Reshaping a minibinder against a bacterial DUF2780 protein

Our target is a bacterial DUF2780 domain-containing protein, possibly just one domain of it: MSSFDIKEKTLDLIELLIKKLGINHQQAMGGAGLILQVAKDKLDGSDFSELAKHISGLDDILAAAPKSGGLMGSLGGLASGLGGGGDKIAMMTKLAGGFSKLDLGTDMIMKFFPVIETYFRKKGDDALDSVLNKITNKFG

Our starting design is a 67-residue minibinder: SKEELIRRILRLAREIQREAASVEEIRAAASLIELMVKHYPWSEEELKGVIKYLRKMRRVVRRLARQ

Here is the predicted structure of the unmutated complex.
Amino acid sequence: MSSFDIKEKTLDLIELLIKKLGINHQQAMGGAGLILQVAKDKLDGSDFSELAKHISGLDDILAAAPKSGGLMGSLGGLASGLGGGGDKIAMMTKLAGGFSKLDLGTDMIMKFFPVIETYFRKKGDDALDSVLNKITNKFG
Amino acid sequence: SKEELIRRILRLAREIQREAASVEEIRAAASLIELMVKHYPWSEEELKGVIKYLRKMRRVVRRLARQ
């Protein structure tokens, strides 16, 4: 009985996304995978390692991210060549295209971020909070 | 000015969303750009890059519509 209560109170990232957003497992895995791939690409290895410490099944989550291809891959490549803002645009193109493949609306991208941020901030780790502050400052 | 650049971006993103009815991934990308520009700060240099990207995207959308 108490082990079930502990499990419910300590939801992993994917379980939390499913519960908070009312989405299915594939959508949670794929959406989190996309966001975490972007974080992995943009953060120093040590900063990403701080996030990774708190994610069970990280390799499976990263592998679940829909692949960019065809038209969206070409559009993402054009963004990378633009200079100022190109990295943000490439990120947005990847996220929007991938969430579309998961049958998730654009507004759902905006809902994923607070859930993921809250998940990490509840850990109460100063080093982790510093990494989260870098991410939020980079986007806003 | 940043305000002028933002207004141009919002107008262009909305135009792309209307024209991209059959290209859902492009519509989604334009919609996300609209949301991010409205809700987060961007440098003037970054906003100029967004405009260049949206113009390329519109060209692609219009090319696909001419099949």

The site is a largely helical surface, rich in leucine, methionine and glycine, facing the binder's second and third helices and the loop between them. Every residue I mention from position 71 upward is the target's, and every lower one is the binder's. No experiment stands behind what follows: structures and effects on binding are all computed. Each round makes replacements in the best design so far, which I call the baseline.

We begin with E24P, L32F and Y40F, and the predicted interaction benefits. Phe32 keeps leucine's contacts with target Met92, Ala96, Thr106 and Ile109, and adds Met110. Phe40 rests on Met110 as tyrosine did, while Pro24 only grazes Ser100. The ring at 32 plausibly fills this hydrophobic patch better, though we cannot separate the three. All enter the baseline.

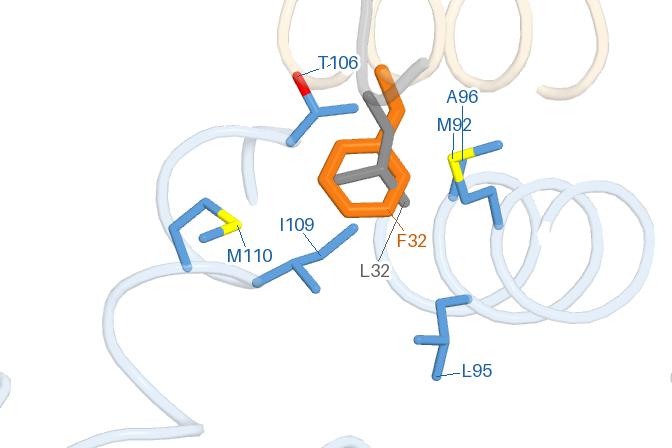
L32F beside target Met92, Ala96, Ile109 and Met110, with the old side chain gray, the new one orange and target residues blue. Throughout, dashed lines are the polar contacts of just the one model drawn; the discussion ignores those that don't recur across predictions.

For E3R, A29T and S31A, the computed verdict is improved binding. Thr29 settles against Thr93, which alanine only brushed, and binder Ala28 gains a backbone hydrogen bond to Thr106. Position 31 still just skims Thr106, and position 3 has no steady contact. The second helix may now sit more snugly. We keep all three.

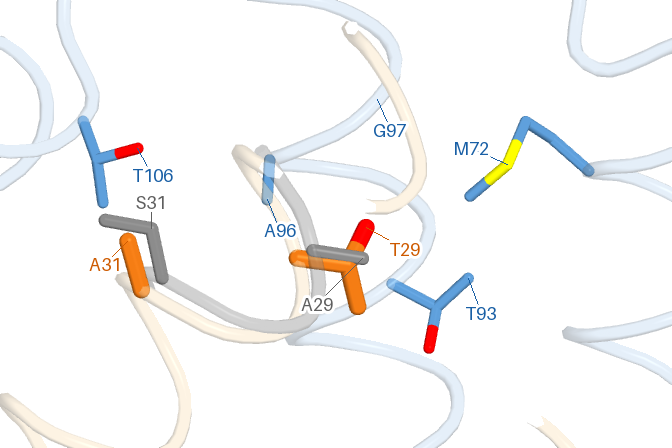
A29T and S31A near target Thr93, Ala96 and Thr106.

A28H, T29V and E45S leave the modelled hold about as it was. His28 reaches beyond Ala96 to Ser100, Gly105 and Thr106, and hydrogen-bonds to the Leu104 backbone. Val29 adds Ala96. But Ser45 draws back from Gly84, and binder Glu25 and Tyr53 lose contacts, so gains and losses may cancel. The baseline stays.

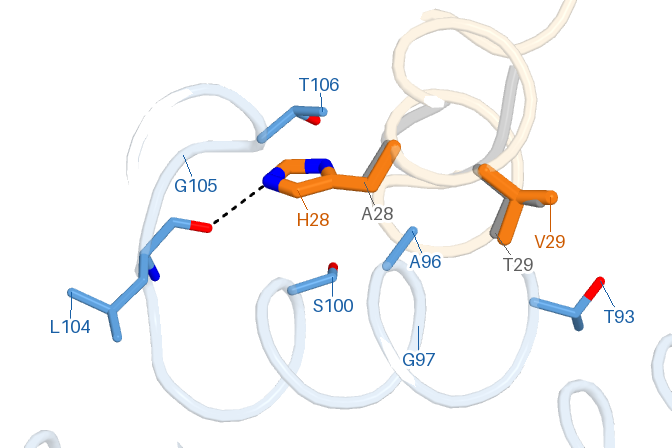
A28H and T29V with target Thr93, Ala96, Ser100 and Leu104.

Our model suggests that V50I and K56I enhance recognition of the target. Ile50 lies on Ile89, as valine did. Ile56 lightly touches Leu75 as well as lysine's neighbours, Leu78 and Leu82, and binder Val60 now meets Leu71. Trading a charge for a hydrocarbon beside three leucines makes chemical sense, although these contacts are faint. Both carry forward.

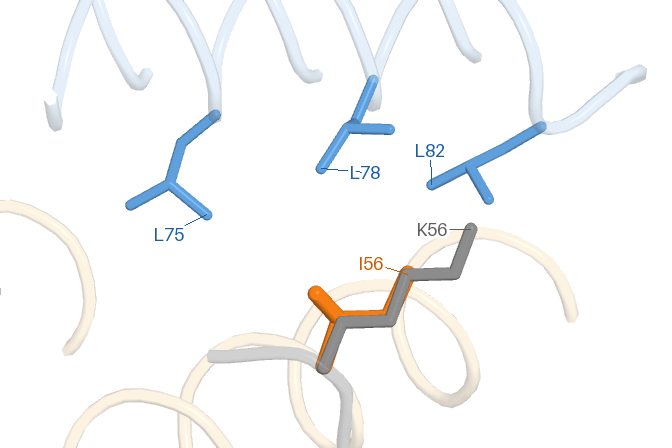
K56I beside target Leu75, Leu78 and Leu82.

With A31Q and I50W, interaction is predicted to be strongly disfavoured. Gln31 forms a hydrogen bond to Thr106, and Trp50 extends from Ile89 to Met92. Yet binder Ala28, Phe32 and Ile33 lose Ala96, Leu95 and Met92, respectively. The added bulk may lever the second helix out of position. We keep neither.

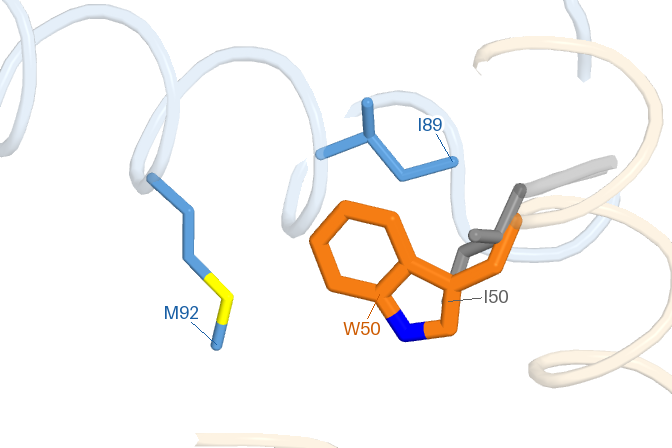
I50W against target Ile89 and Met92.

F32L, E45T and Y53P make predicted binding much weaker. Leu32 gives up Leu95 and Met110, and Thr45 loses a marginal contact with Gly84. Pro53 retains Leu82 and Ile89, but not tyrosine's contacts with Leu75 and Ala79 or its hydrogen bond to Thr93. Two rings go at once, and proline can also distort a helix. The baseline stands.

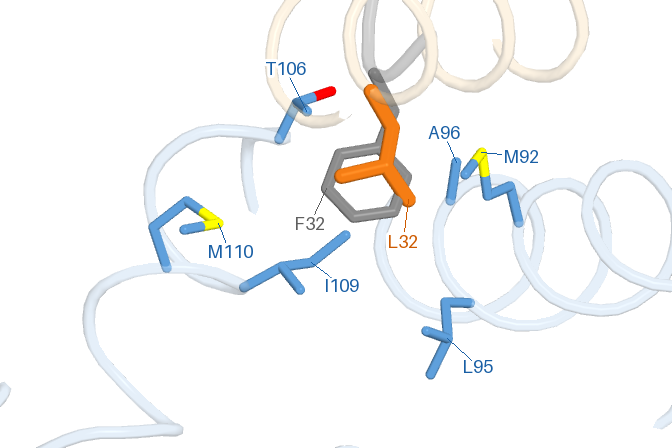
F32L among target Met92, Leu95, Ile109 and Met110.

With G49A and M57L, the computed interaction benefits. Leu57 packs against Leu75, which methionine hardly reached. Ala49, like glycine, is only in light contact with Leu82 and Ile89, but alanine generally favours a helix. Better packing, a steadier third helix or both could be responsible. Both replacements join the baseline.

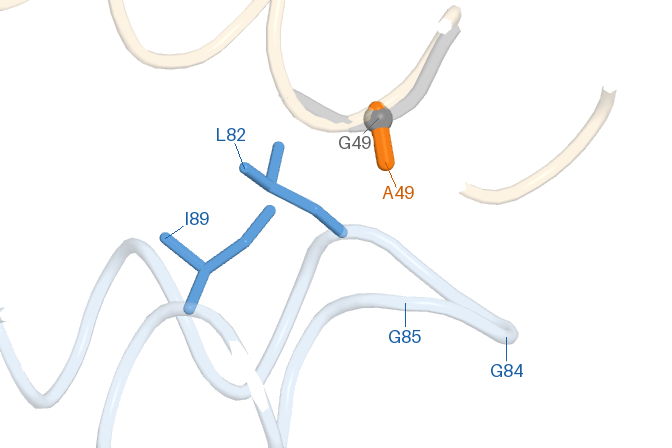
G49A near target Leu82, Gly84 and Ile89.

The model's verdict on E25Q and A49S is essentially unchanged binding. Gln25 touches the same Met72, Gly97 and Lys101 as glutamate, so the charge seems dispensable. Ser49 swaps light nonpolar contacts for hydrogen bonds to the backbone of Leu82 and Gly84, which may only repay the cost of shedding water. Neither is adopted.

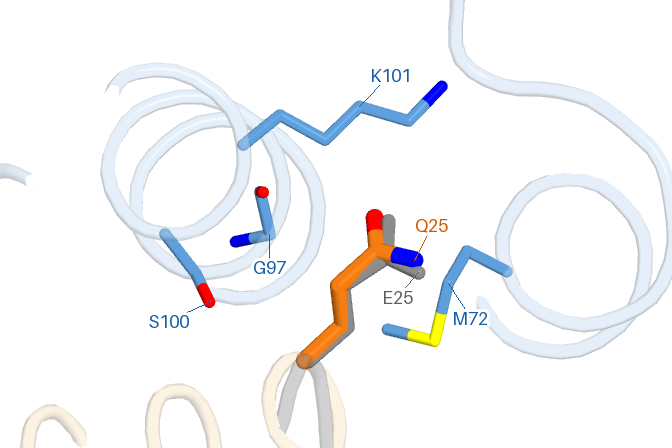
E25Q with target Met72, Gly97 and Lys101.

L35I and E46Y leave the predicted hold looser. Position 35 moves from Met110 to Thr106. Tyr46 lies along Gly84, Gly85 and Lys88, but cannot make glutamate's salt bridge to that lysine. Losing either the charge pair or the methionine contact could account for this. We keep the baseline.

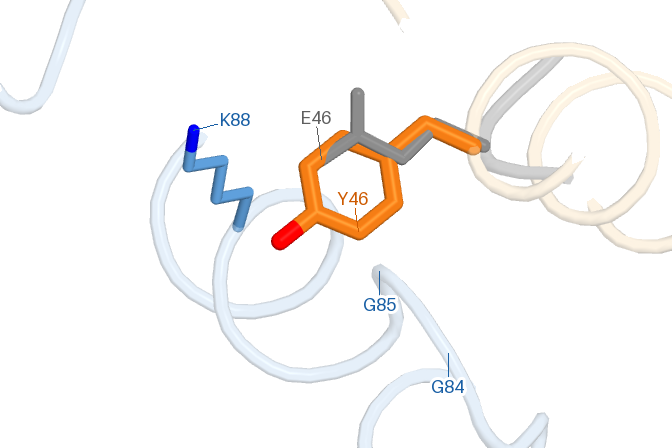
E46Y alongside target Gly84, Gly85 and Lys88.

Our model suggests that A28I, F40L and I50V greatly hinder recognition. Ile28 adds Ser100 and a backbone hydrogen bond to Thr106, while binder Glu25 and Ile26 lose packing nearby. Leu40 leaves Met110 and merely grazes Phe139. Val50 still meets Ile89, with one carbon fewer. I suspect thinner hydrophobic coverage, perhaps with a shifted helix. All three are dropped.

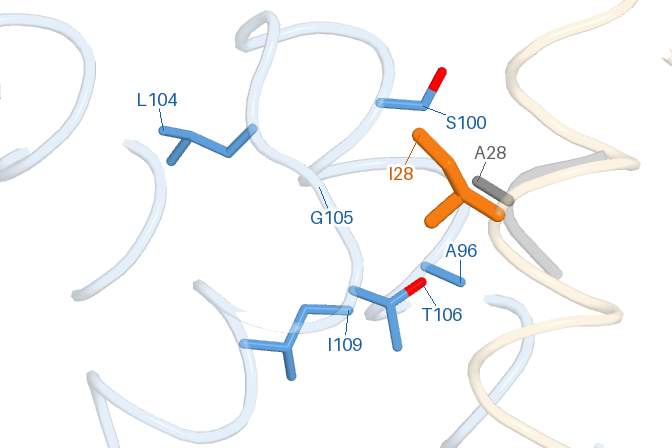
A28I near target Ala96, Ser100 and Thr106.

Under I26F, F40Y and I56M, interaction is expected to be disfavoured. Phe26 spreads from Leu75 to Leu71 and Met72, Tyr40 stays on Met110, and Met56 presses more firmly on Leu78. However, binder Leu57 loses Leu75, so the new side chains may disturb the fit around that leucine. None is retained.

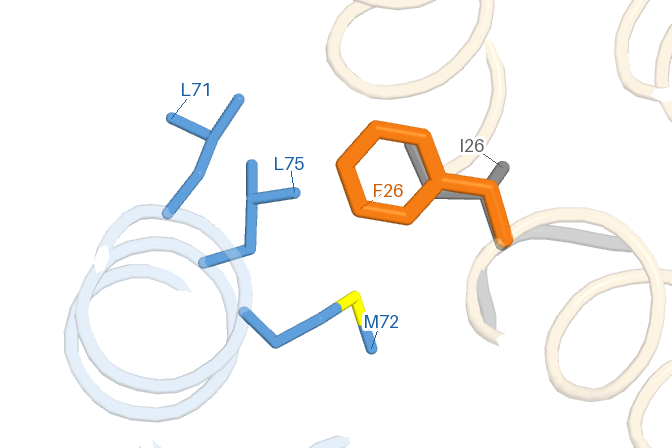
I26F against target Leu71, Met72 and Leu75.

E45R and I50L make predicted binding about the same. Arg45 rests on Gly84 as glutamate did, and Leu50 takes over the contact with Ile89. Position 45 appears indifferent to charge, and position 50 seems to accept another aliphatic side chain of equal size. The baseline remains.

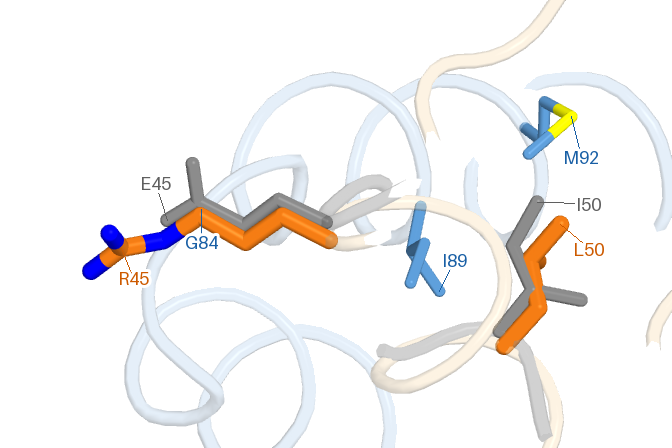
I50L and E45R with target Gly84, Ile89 and Met92.

With W42F and Y53T, the modelled interaction suffers badly. Phe42 keeps Lys88 but loses Met92. Thr53 reaches only Ile89, giving up Leu75, Ala79 and Leu82, along with hydrogen bonds to Thr93 and the Leu75 backbone. This second large loss without Tyr53 points to it as an anchor, though it never changes alone. We discard both.

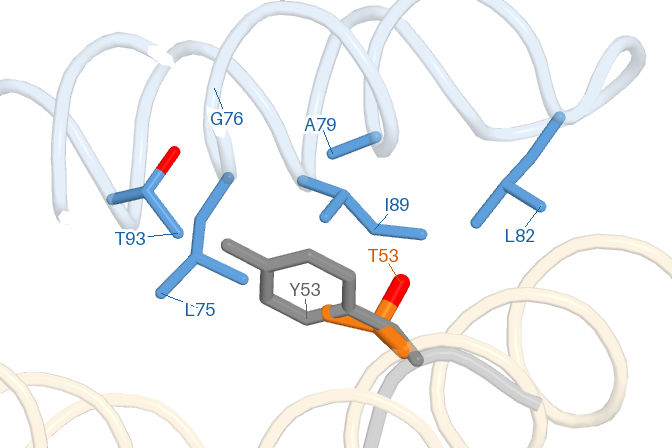
Y53T among target Leu75, Ala79, Leu82, Ile89 and Thr93.

On A28L and L57I, the computed verdict is reduced binding. Leu28 leaves Ala96 for Phe99, Ser100, Gly105 and Thr106, while Ile57 stays on Leu75. The contacts do not clearly explain the loss, although isoleucine's branch near the backbone suits a helix less well. The baseline is unchanged.

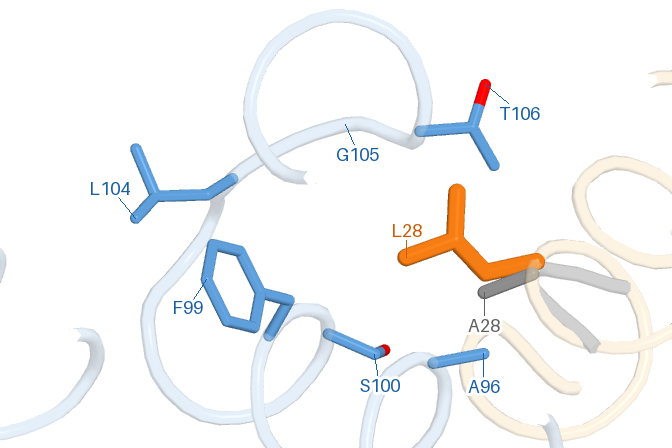
A28L near target Ala96, Phe99, Ser100 and Thr106.

P24V, A31I and E46Q loosen the hold in the model. Val24 skims Ser100 as proline did, and Ile31 rests on Thr106 as alanine did. Gln46 keeps Gly85 but loses the salt bridge to Lys88. Since glutamine is nearly glutamate's shape, and Tyr46 also accompanied a decline, I infer that this charge helps. We keep none.

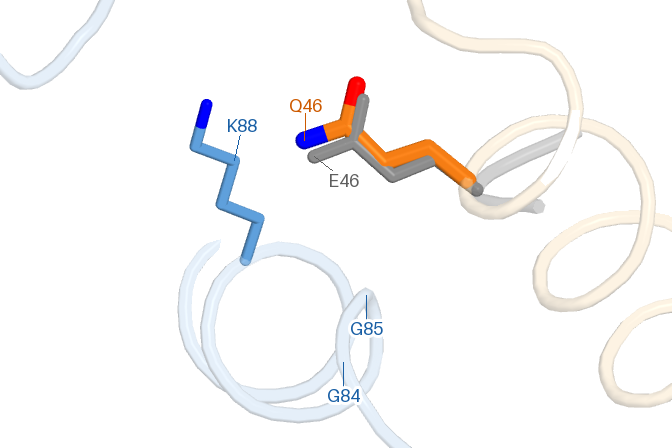
E46Q beside target Gly85 and Lys88.

Our model suggests that I26V, M36I and V60H severely hinder recognition. Val26 falls short of firm contact with Leu75. Position 36 switches from Met92 to Met110, and the more polar His60 trades Leu71 for Leu75. Binder Phe32 also loses Leu95. A salt bridge from binder Glu25 to Lys101 apparently cannot offset the disturbed packing. The baseline holds.

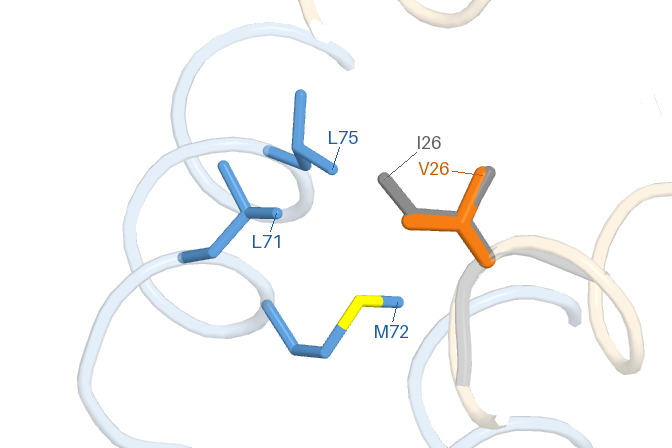
I26V near target Leu71, Met72 and Leu75.

With L35Y, E45D and L64M, interaction is predicted to be about unaffected. Tyr35 preserves leucine's contact with Met110, Asp45 eases away from Gly84, and Met64 reaches Leu71 more fully. These look like tolerated changes at the rim, and we do not adopt them.

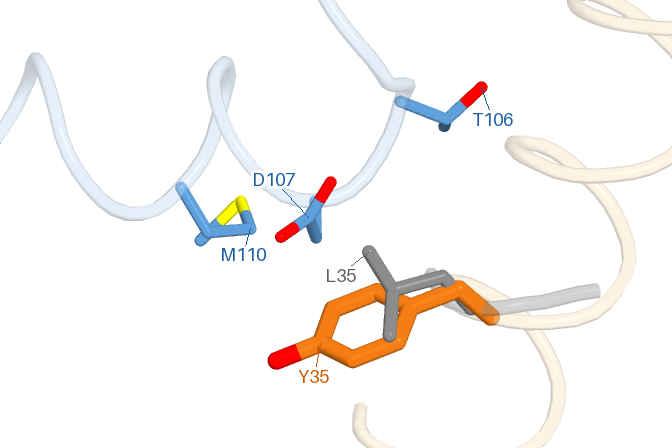
L35Y with target Thr106, Asp107 and Met110.

The best design overall thus carries E3R, E24P, A29T, S31A, L32F, Y40F, G49A, V50I, K56I and M57L. It is predicted to bind far better than the start, through a confidently modelled interface: SKRELIRRILRLAREIQREAASVPEIRATAAFIELMVKHFPWSEEELKAIIKYLRILRRVVRRLARQ

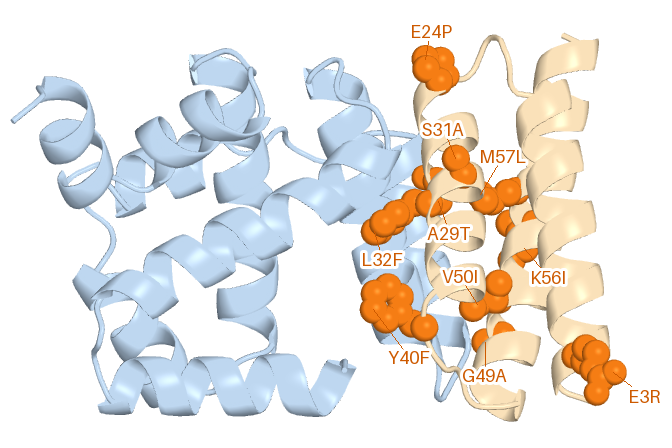
The final complex, with the target pale blue, the binder pale orange and side chains that differ from the start as orange spheres.

So what does this target want? Remembering that replacements always came in groups, the predictions favour well-fitted hydrophobic coverage of two patches. Around target Met92 and Met110, they favour phenylalanine at binder positions 32 and 40, supported by Met36 and Trp42. Along target Leu71, Leu75, Leu82 and Ile89, they favour Tyr53, which both packs and hydrogen-bonds, surrounded by aliphatic Ile26, Ile56, Leu57 and Val60, with isoleucine or leucine at 50.

They also favour glutamate at 46 opposite Lys88, a modest side chain at 29 against Thr93, and alanine at 28, 31 and 49, although histidine at 28 and serine at 49 appear tolerated. Positions 25 and 45 seem forgiving of charge. The predictions argue against shrinking the aromatic anchors, neutralising Glu46, and placing bulk at 31 or 50 or a large aliphatic group at 28. An extra contact seems worth having only when the neighbouring packing survives.